# Fitting a minibinder to the acidic loops of a phosphatase

How does a small protein grip a surface covered in charges that water already satisfies? This site on a protein-tyrosine-phosphatase from Pseudomonadota combines aspartate-rich loops, an exposed tryptophan and a helix bearing lysines and a histidine. Any polar group that a binder covers needs a partner to replace the water it loses.

Target sequence: MKRRHTLNTLALLCCVGIQCATSAFADEPKKVAFVDTGNTGRSVMAEAIAGQLIAQRHAHIAVISRAVDEDPYDEKPEENGVILMKRRGIDTSAHRSVQLNANDIKHSDVILTMTDKHKEKVLALYPSAAGKVFTLAEYASGKHVDVPDAWGKPIDFYESVTTQLDTYIPAALDKVATAAPAKQ

Starting binder, 71 residues: MKTEEEKKEELLRELEKAFDDADNFEYAVESVGGEDAAFELYKAFIEANGEDESSLRRFSHALRRLIRAMH

Backbone model:
Amino acid sequence: MKRRHTLNTLALLCCVGIQCATSAFADEPKKVAFVDTGNTGRSVMAEAIAGQLIAQRHAHIAVISRAVDEDPYDEKPEENGVILMKRRGIDTSAHRSVQLNANDIKHSDVILTMTDKHKEKVLALYPSAAGKVFTLAEYASGKHVDVPDAWGKPIDFYESVTTQLDTYIPAALDKVATAAPAKQ
Amino acid sequence: MKTEEEKKEELLRELEKAFDDADNFEYAVESVGGEDAAFELYKAFIEANGEDESSLRRFSHALRRLIRAMH
């Protein structure tokens, strides 16, 4: 009984376990791109905040951030953003701006822009993004609200921006984690 | 045929399109001394660099870098 039961049980569990493990390892994470103008401020902070939440939740999501109008002479993260992310235990100082490209469009499941103007710029550059580009607030909560540009302003303005990101990013990640491939 | 004021207003409308939002645009203009100063800076920029269809984008980049350096 024990040997016969063990052999049949082990064979079934091995087949099921191998198939389940193979399927789990074959599934790619959902891919999210955060987008703003220069990829030195809001989108960098959004990537950092989302990345920390993803790690804390063990979510199967990958995040990147990109610029719609990258400035090659100003590629480093904004100092106030670096300070605020460091206060959360996140080091963004090594970040350098990256221009949004065709591969980013192809490989992202959803593209979340800080503003409506960014969304329009993404669609103008890459019309094929139409079904997967949204503003962050729109995607997270259905609100038509922009995340304002903090560049050049005092650190307390950056704090207000991170408060907005803290409001929307958790809901956006929840939506990405439970959504079937975007049909919109 | 365009007055200097008409040229300035046209520039400011086009420059605003290069910024993410009205608050950021207003901050940039104020940082350099107001709309008249921004117009004079743009005229100097195109005199030094030439004018083409990328001029407003390149000027907006240069303006942001200038303001960042002033902080």

All structures and outcomes here are computed, so experiments might tell a different story. Each mutant is compared with the parent sequence, meaning the best design so far, and its swaps carry forward only if it becomes the new parent.

## The acidic loop and the target helix

The first mutant carries R65H. In binder helix 4, R65 forms a salt bridge with target D71 and rests against target Y73 and D74. Were the binder to take on this swap, the predicted result would be a loss of binding. No reliable bound structure emerges, though a short, mostly neutral histidine is probably a poor partner for D71.

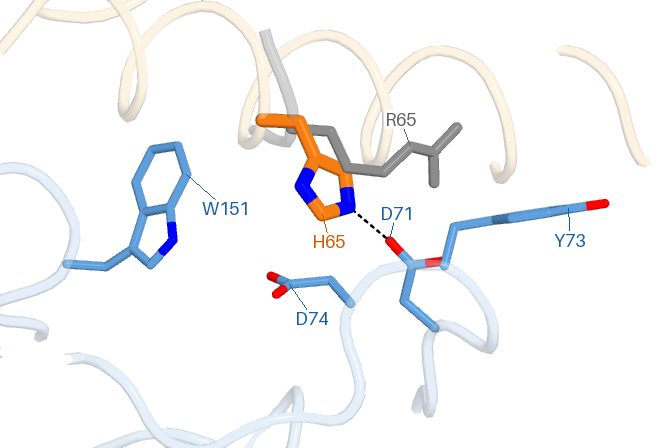
R65H beside target D71, Y73 and D74, with the old side chain gray, the new one orange and target residues blue. Each close-up shows one of several predicted models, with close polar atoms joined by dashes; the text goes by what most predictions agree on, which may be fewer bonds.

Next come K17Y, F19D and R65Y. Binder K17 and F19, in helix 1, hydrogen-bond through their backbones to target K117, while R65 pairs with target D71. This variant is predicted to be a weaker binder than the parent sequence. Its placement is uncertain, and no single swap can be blamed.

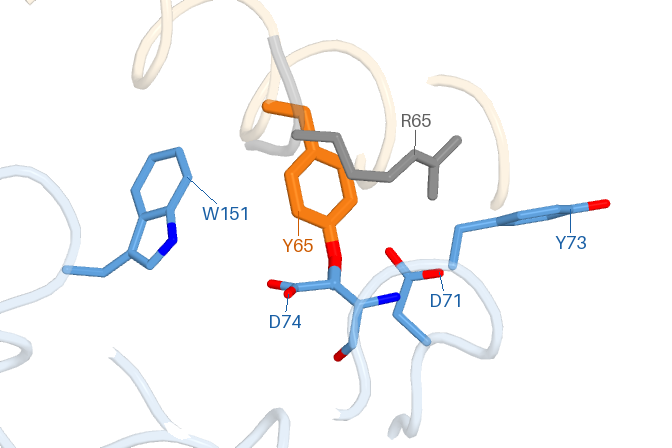
R65Y beside target D71, Y73 and D74.

A18E and D20R alter two nearby positions. Binder A18 grazes target K121, while loop residue D20 hydrogen-bonds to target T37 and H118 and pairs with target R42. The binder with both swaps is a weaker predicted hit than the parent. Its contacts are unresolved, but arginine may be unwelcome among the target's basic side chains.

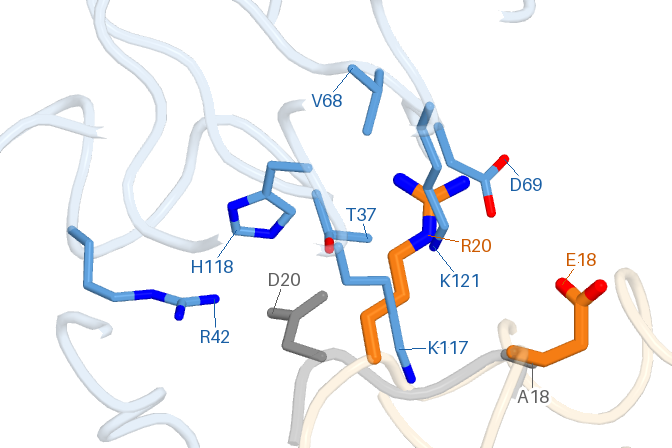
D20R and A18E overlaid on the parent's pose, near target R42, K117, H118 and K121.

Another mutant combines A18S and D20G with R68K, where the binder's arginine pairs with target D74. Were the binder to adopt all three, we would expect about the same binding, so the parent stays. S18 brushes target D69, G20 brushes target K117, and K68 keeps the salt bridge. Binder F19 and Y27 lose hydrogen bonds. The polar network of D20 thus seems dispensable, perhaps because it comes with repulsion from target D149.

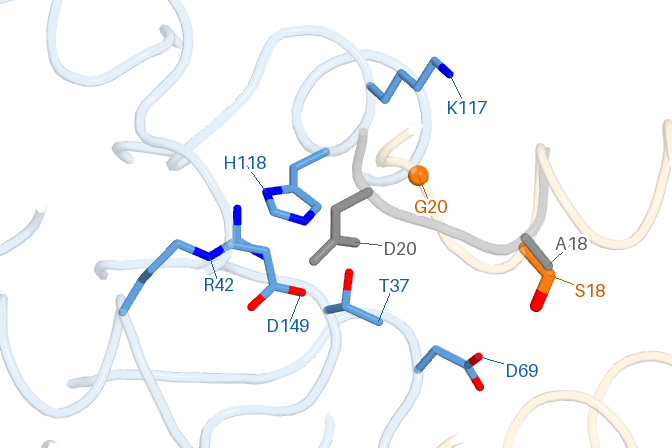
D20G and A18S near target T37, R42, D69, K117 and H118.

K17G with R65H changes the binder residues that meet target K117 and D71, respectively. This variant is modelled as a weaker binder than the parent sequence. It has no dependable placement, and the loss already seen with R65H alone leaves the glycine's role unclear.

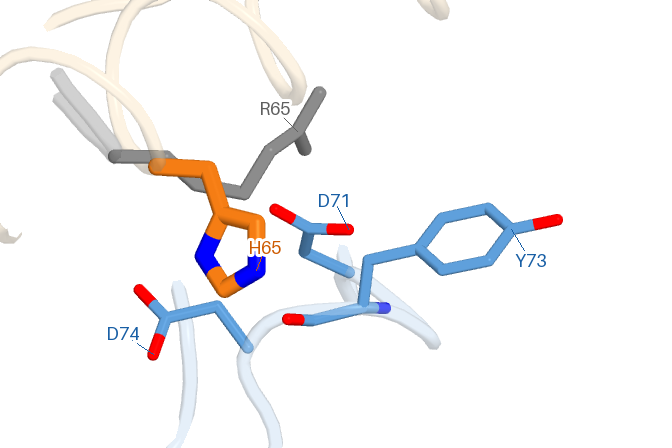
R65H near target D71, Y73 and D74.

Now consider D20M, R57Q and H71N. Binder D20 holds its polar network around target R42, R57 pairs with target D69, and the binder's terminal H71 has no steady partner. The binder with these swaps is a stronger predicted hit and becomes the parent sequence. M20 nestles among target V68, K117, H118 and K121. Q57 hydrogen-bonds to target D69, and N71 to the backbone of target G152. Binder D21 gains contact with target D149, while F19 loses its bond to target K117. Methionine plausibly suits the valine and the lysines' hydrocarbon stems, although its contribution is not isolated.

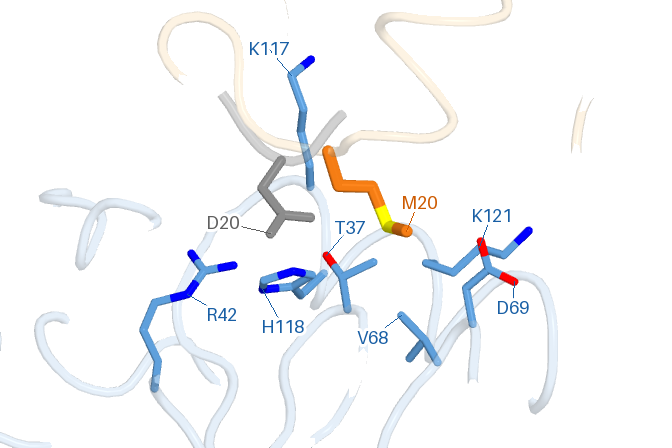
D20M among target V68, K117, H118 and K121.

## Around the target's tryptophan

K17D and R68K follow. In the current parent, K17 has no lasting contact, while R68 pairs with target D74 and E78 and touches target W151. Were the binder to take on both, the computed result would be an improvement in binding, so both carry forward. D17 finds no steady partner, and K68 keeps only the bridge to D74. These contacts do not explain the gain.

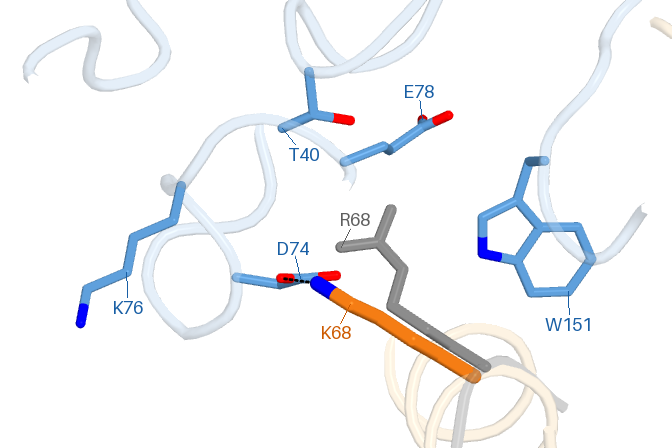
R68K near target D74, E78 and W151.

The next mutant carries M20Y, N24V and I67F. Binder M20 lies against target V68, K117 and K121. N24, in helix 2, hydrogen-bonds to target D149 and, like I67 in helix 4, touches target W151. This variant is predicted to be a far weaker binder than the parent sequence. Yet both new rings add contacts, and binder D23 gains a salt bridge to target K153. V24 cannot hydrogen-bond to D149 through its side chain, so an unsatisfied carboxylate, or crowding by the rings, may outweigh those additions.

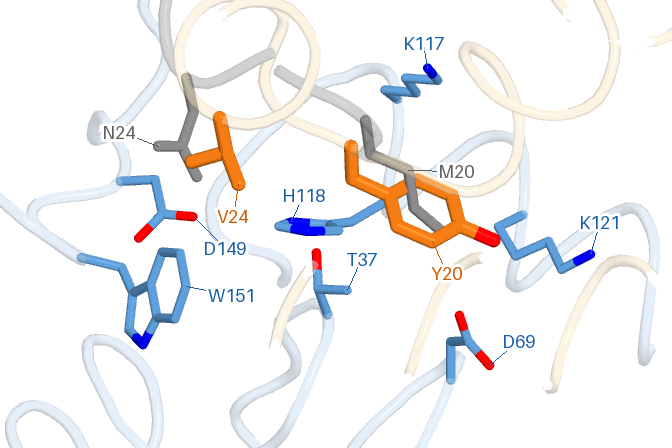
M20Y and N24V near target K117, H118, D149 and W151.

M20W and D21H change the binder loop, where M20 meets the target helix and D21 touches target D149. The binder with this pair is a far weaker hit than the parent in the predictions. No trustworthy complex results. Tryptophan may be too bulky here, but losing D21 could also matter.

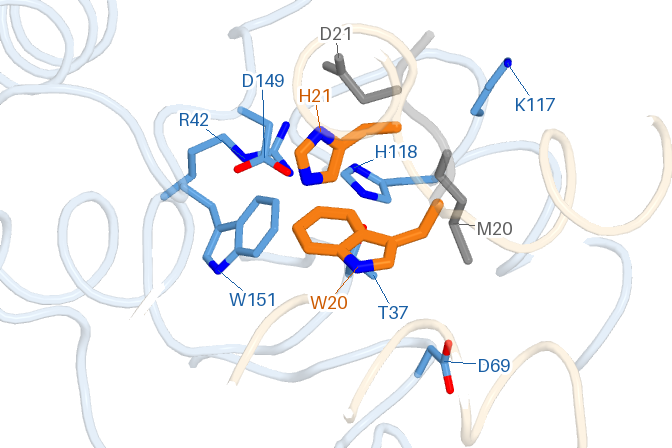
M20W and D21H overlaid on the parent's pose, near target K117, H118 and D149.

## Binder helices along the aspartates

R65Y now appears alone, replacing the arginine that pairs with target D71 and leans on target Y73 and D74. Were the binder to accept it, the expected result would be a large loss of binding. Y65 touches only D74, and binder K68 picks up contact with target W151. The missing salt bridge is the likely cost.

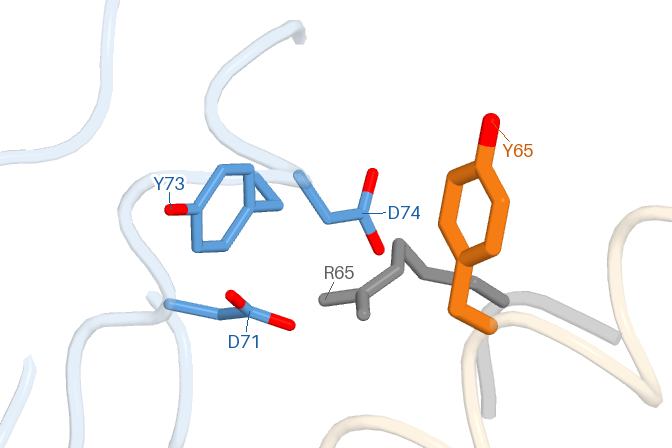
R65Y with target D71, Y73 and D74.

One helical turn away, H61R replaces a histidine that hydrogen-bonds to target D69 and lies against both it and target D71. The H61R variant is computed to be a far weaker binder than the parent sequence. Arginine nevertheless forms a salt bridge with D69 and still touches D71, so the contacts offer no clear explanation. Perhaps the compact ring fits better than a long, flexible chain.

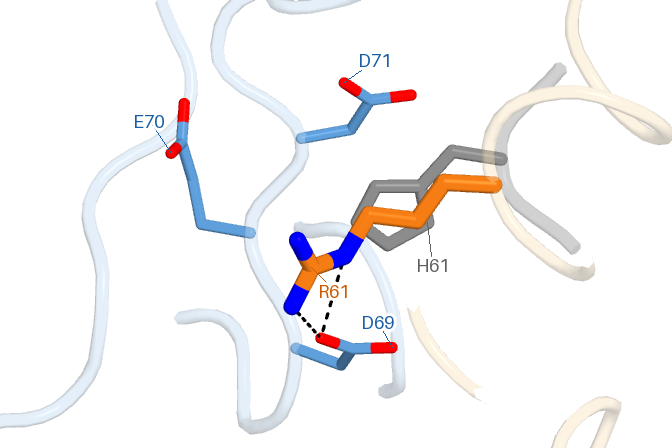
H61R beside target D69, E70 and D71.

F19I comes with R65L. Binder F19 only skims target T37 and W151, whereas R65 holds target D71. The binder with these swaps is a far weaker predicted hit than the parent. Its bound arrangement is uncertain, but leucine cannot form a salt bridge, which fits the other losses at position 65.

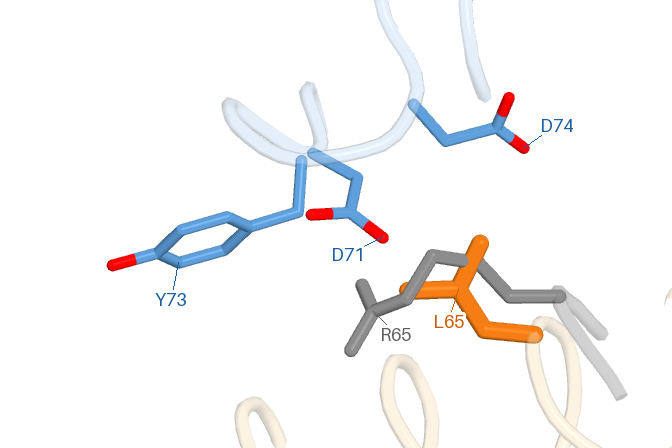
R65L beside target D71, Y73 and D74.

Y27F, H61Q and R64S span binder helices 2 and 4. Y27 hydrogen-bonds to the backbone of target G152, H61 bonds to target D69, and R64 pairs with target D149 while resting on W151. Were the binder to take on all three, the modelled result would be a loss of binding. F27 loses steady contact and S64 hardly reaches W151, although Q61 bonds to target D69 and the E70 backbone. Removing the hydroxyl and the arginine may cost more than glutamine returns.

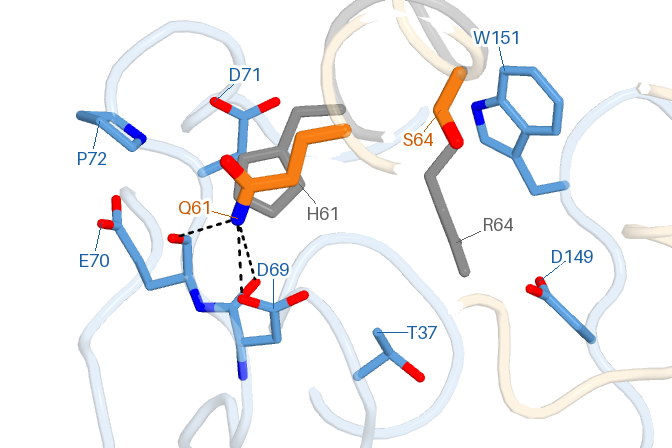
H61Q and R64S near target D69, E70, D149 and W151.

Q57Y, R64H and R65L replace the binder's partners for target D69, D149 and D71, respectively. This variant is expected to be a far weaker binder than the parent sequence. It cannot be placed reliably, though stripping two positive charges from a helix facing aspartates is a plausible cause.

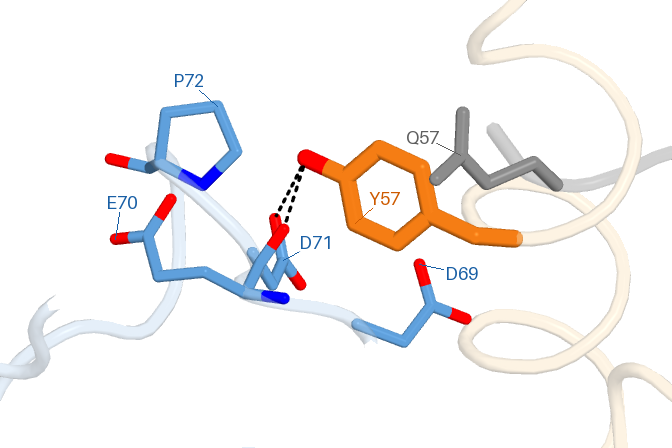
Q57Y near target D69, E70 and D71.

N24T changes the binder asparagine that hydrogen-bonds to target D149 and touches target W151. The binder with this swap is a stronger predicted hit and becomes the parent sequence. T24 keeps both interactions, so contacts alone do not account for the gain. Threonine may supply the same bond from a less flexible side chain, and it has the hydroxyl that the similarly shaped valine lacks.

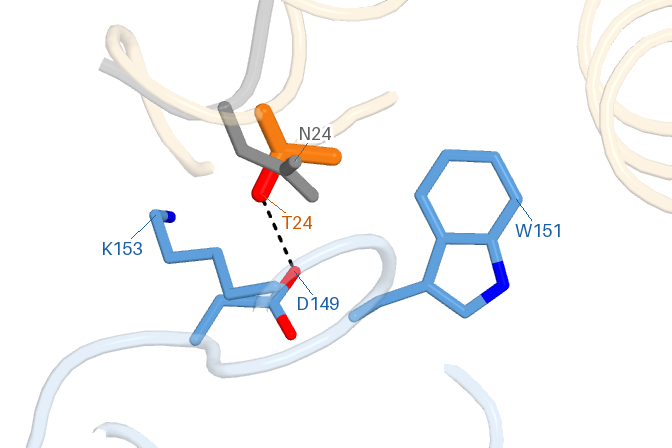
N24T beside target D149, W151 and K153.

R65W puts an indole in place of the arginine that bridges to target D71 and touches target Y73 and D74. Were the binder to adopt it, the predicted result would be a large loss of binding. W65 lies against Y73 and hydrogen-bonds to its backbone, apparently too little to replace the charge pair.

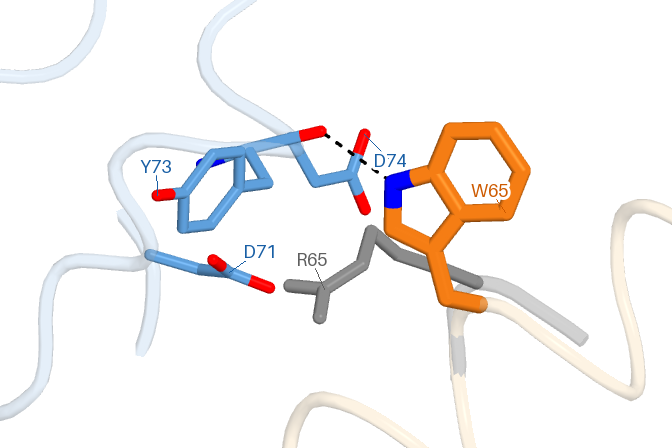
R65W beside target D71, Y73 and D74.

## The whole interface

The best design overall is the N24T mutant, which also inherits K17D, D20M, R57Q, R68K and H71N. It is predicted to bind far better than the start, and its interface is modelled with confidence.

Final sequence: MKTEEEKKEELLRELEDAFMDADTFEYAVESVGGEDAAFELYKAFIEANGEDESSLQRFSHALRRLIKAMN

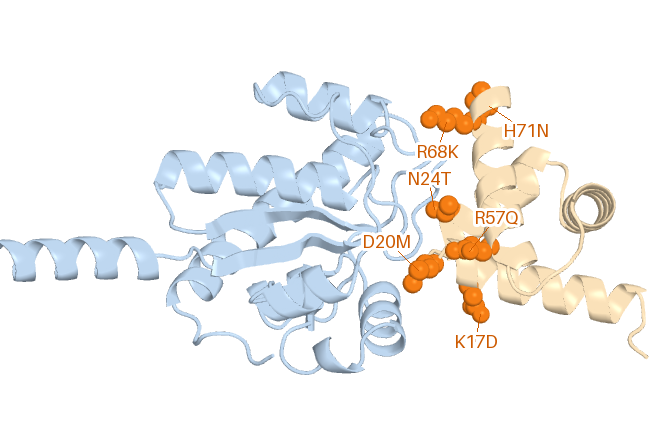
The final complex, with the target pale blue, the binder pale orange and side chains that differ from the start as orange spheres.

The predictions favor a binder whose helix 4 follows the target's acidic loop, with Q57 and H61 hydrogen-bonding to target D69, R65 pairing with target D71, and K68 with target D74. Binder T24, Y27, R64 and I67 surround target W151, and T24 also offers a small hydrogen-bond donor to target D149. At binder position 20, a flexible nonpolar side chain appears to suit target V68 and the neighboring helix, though that evidence comes from combined swaps.

Single swaps most clearly support threonine at 24, histidine at 61 and arginine at 65. The predictions disfavor arginine at 61 and aromatic or aliphatic replacements at 65. More tentatively, they argue against large rings or positive charge at 20, a purely nonpolar residue at 24, and giving up Y27 or R64.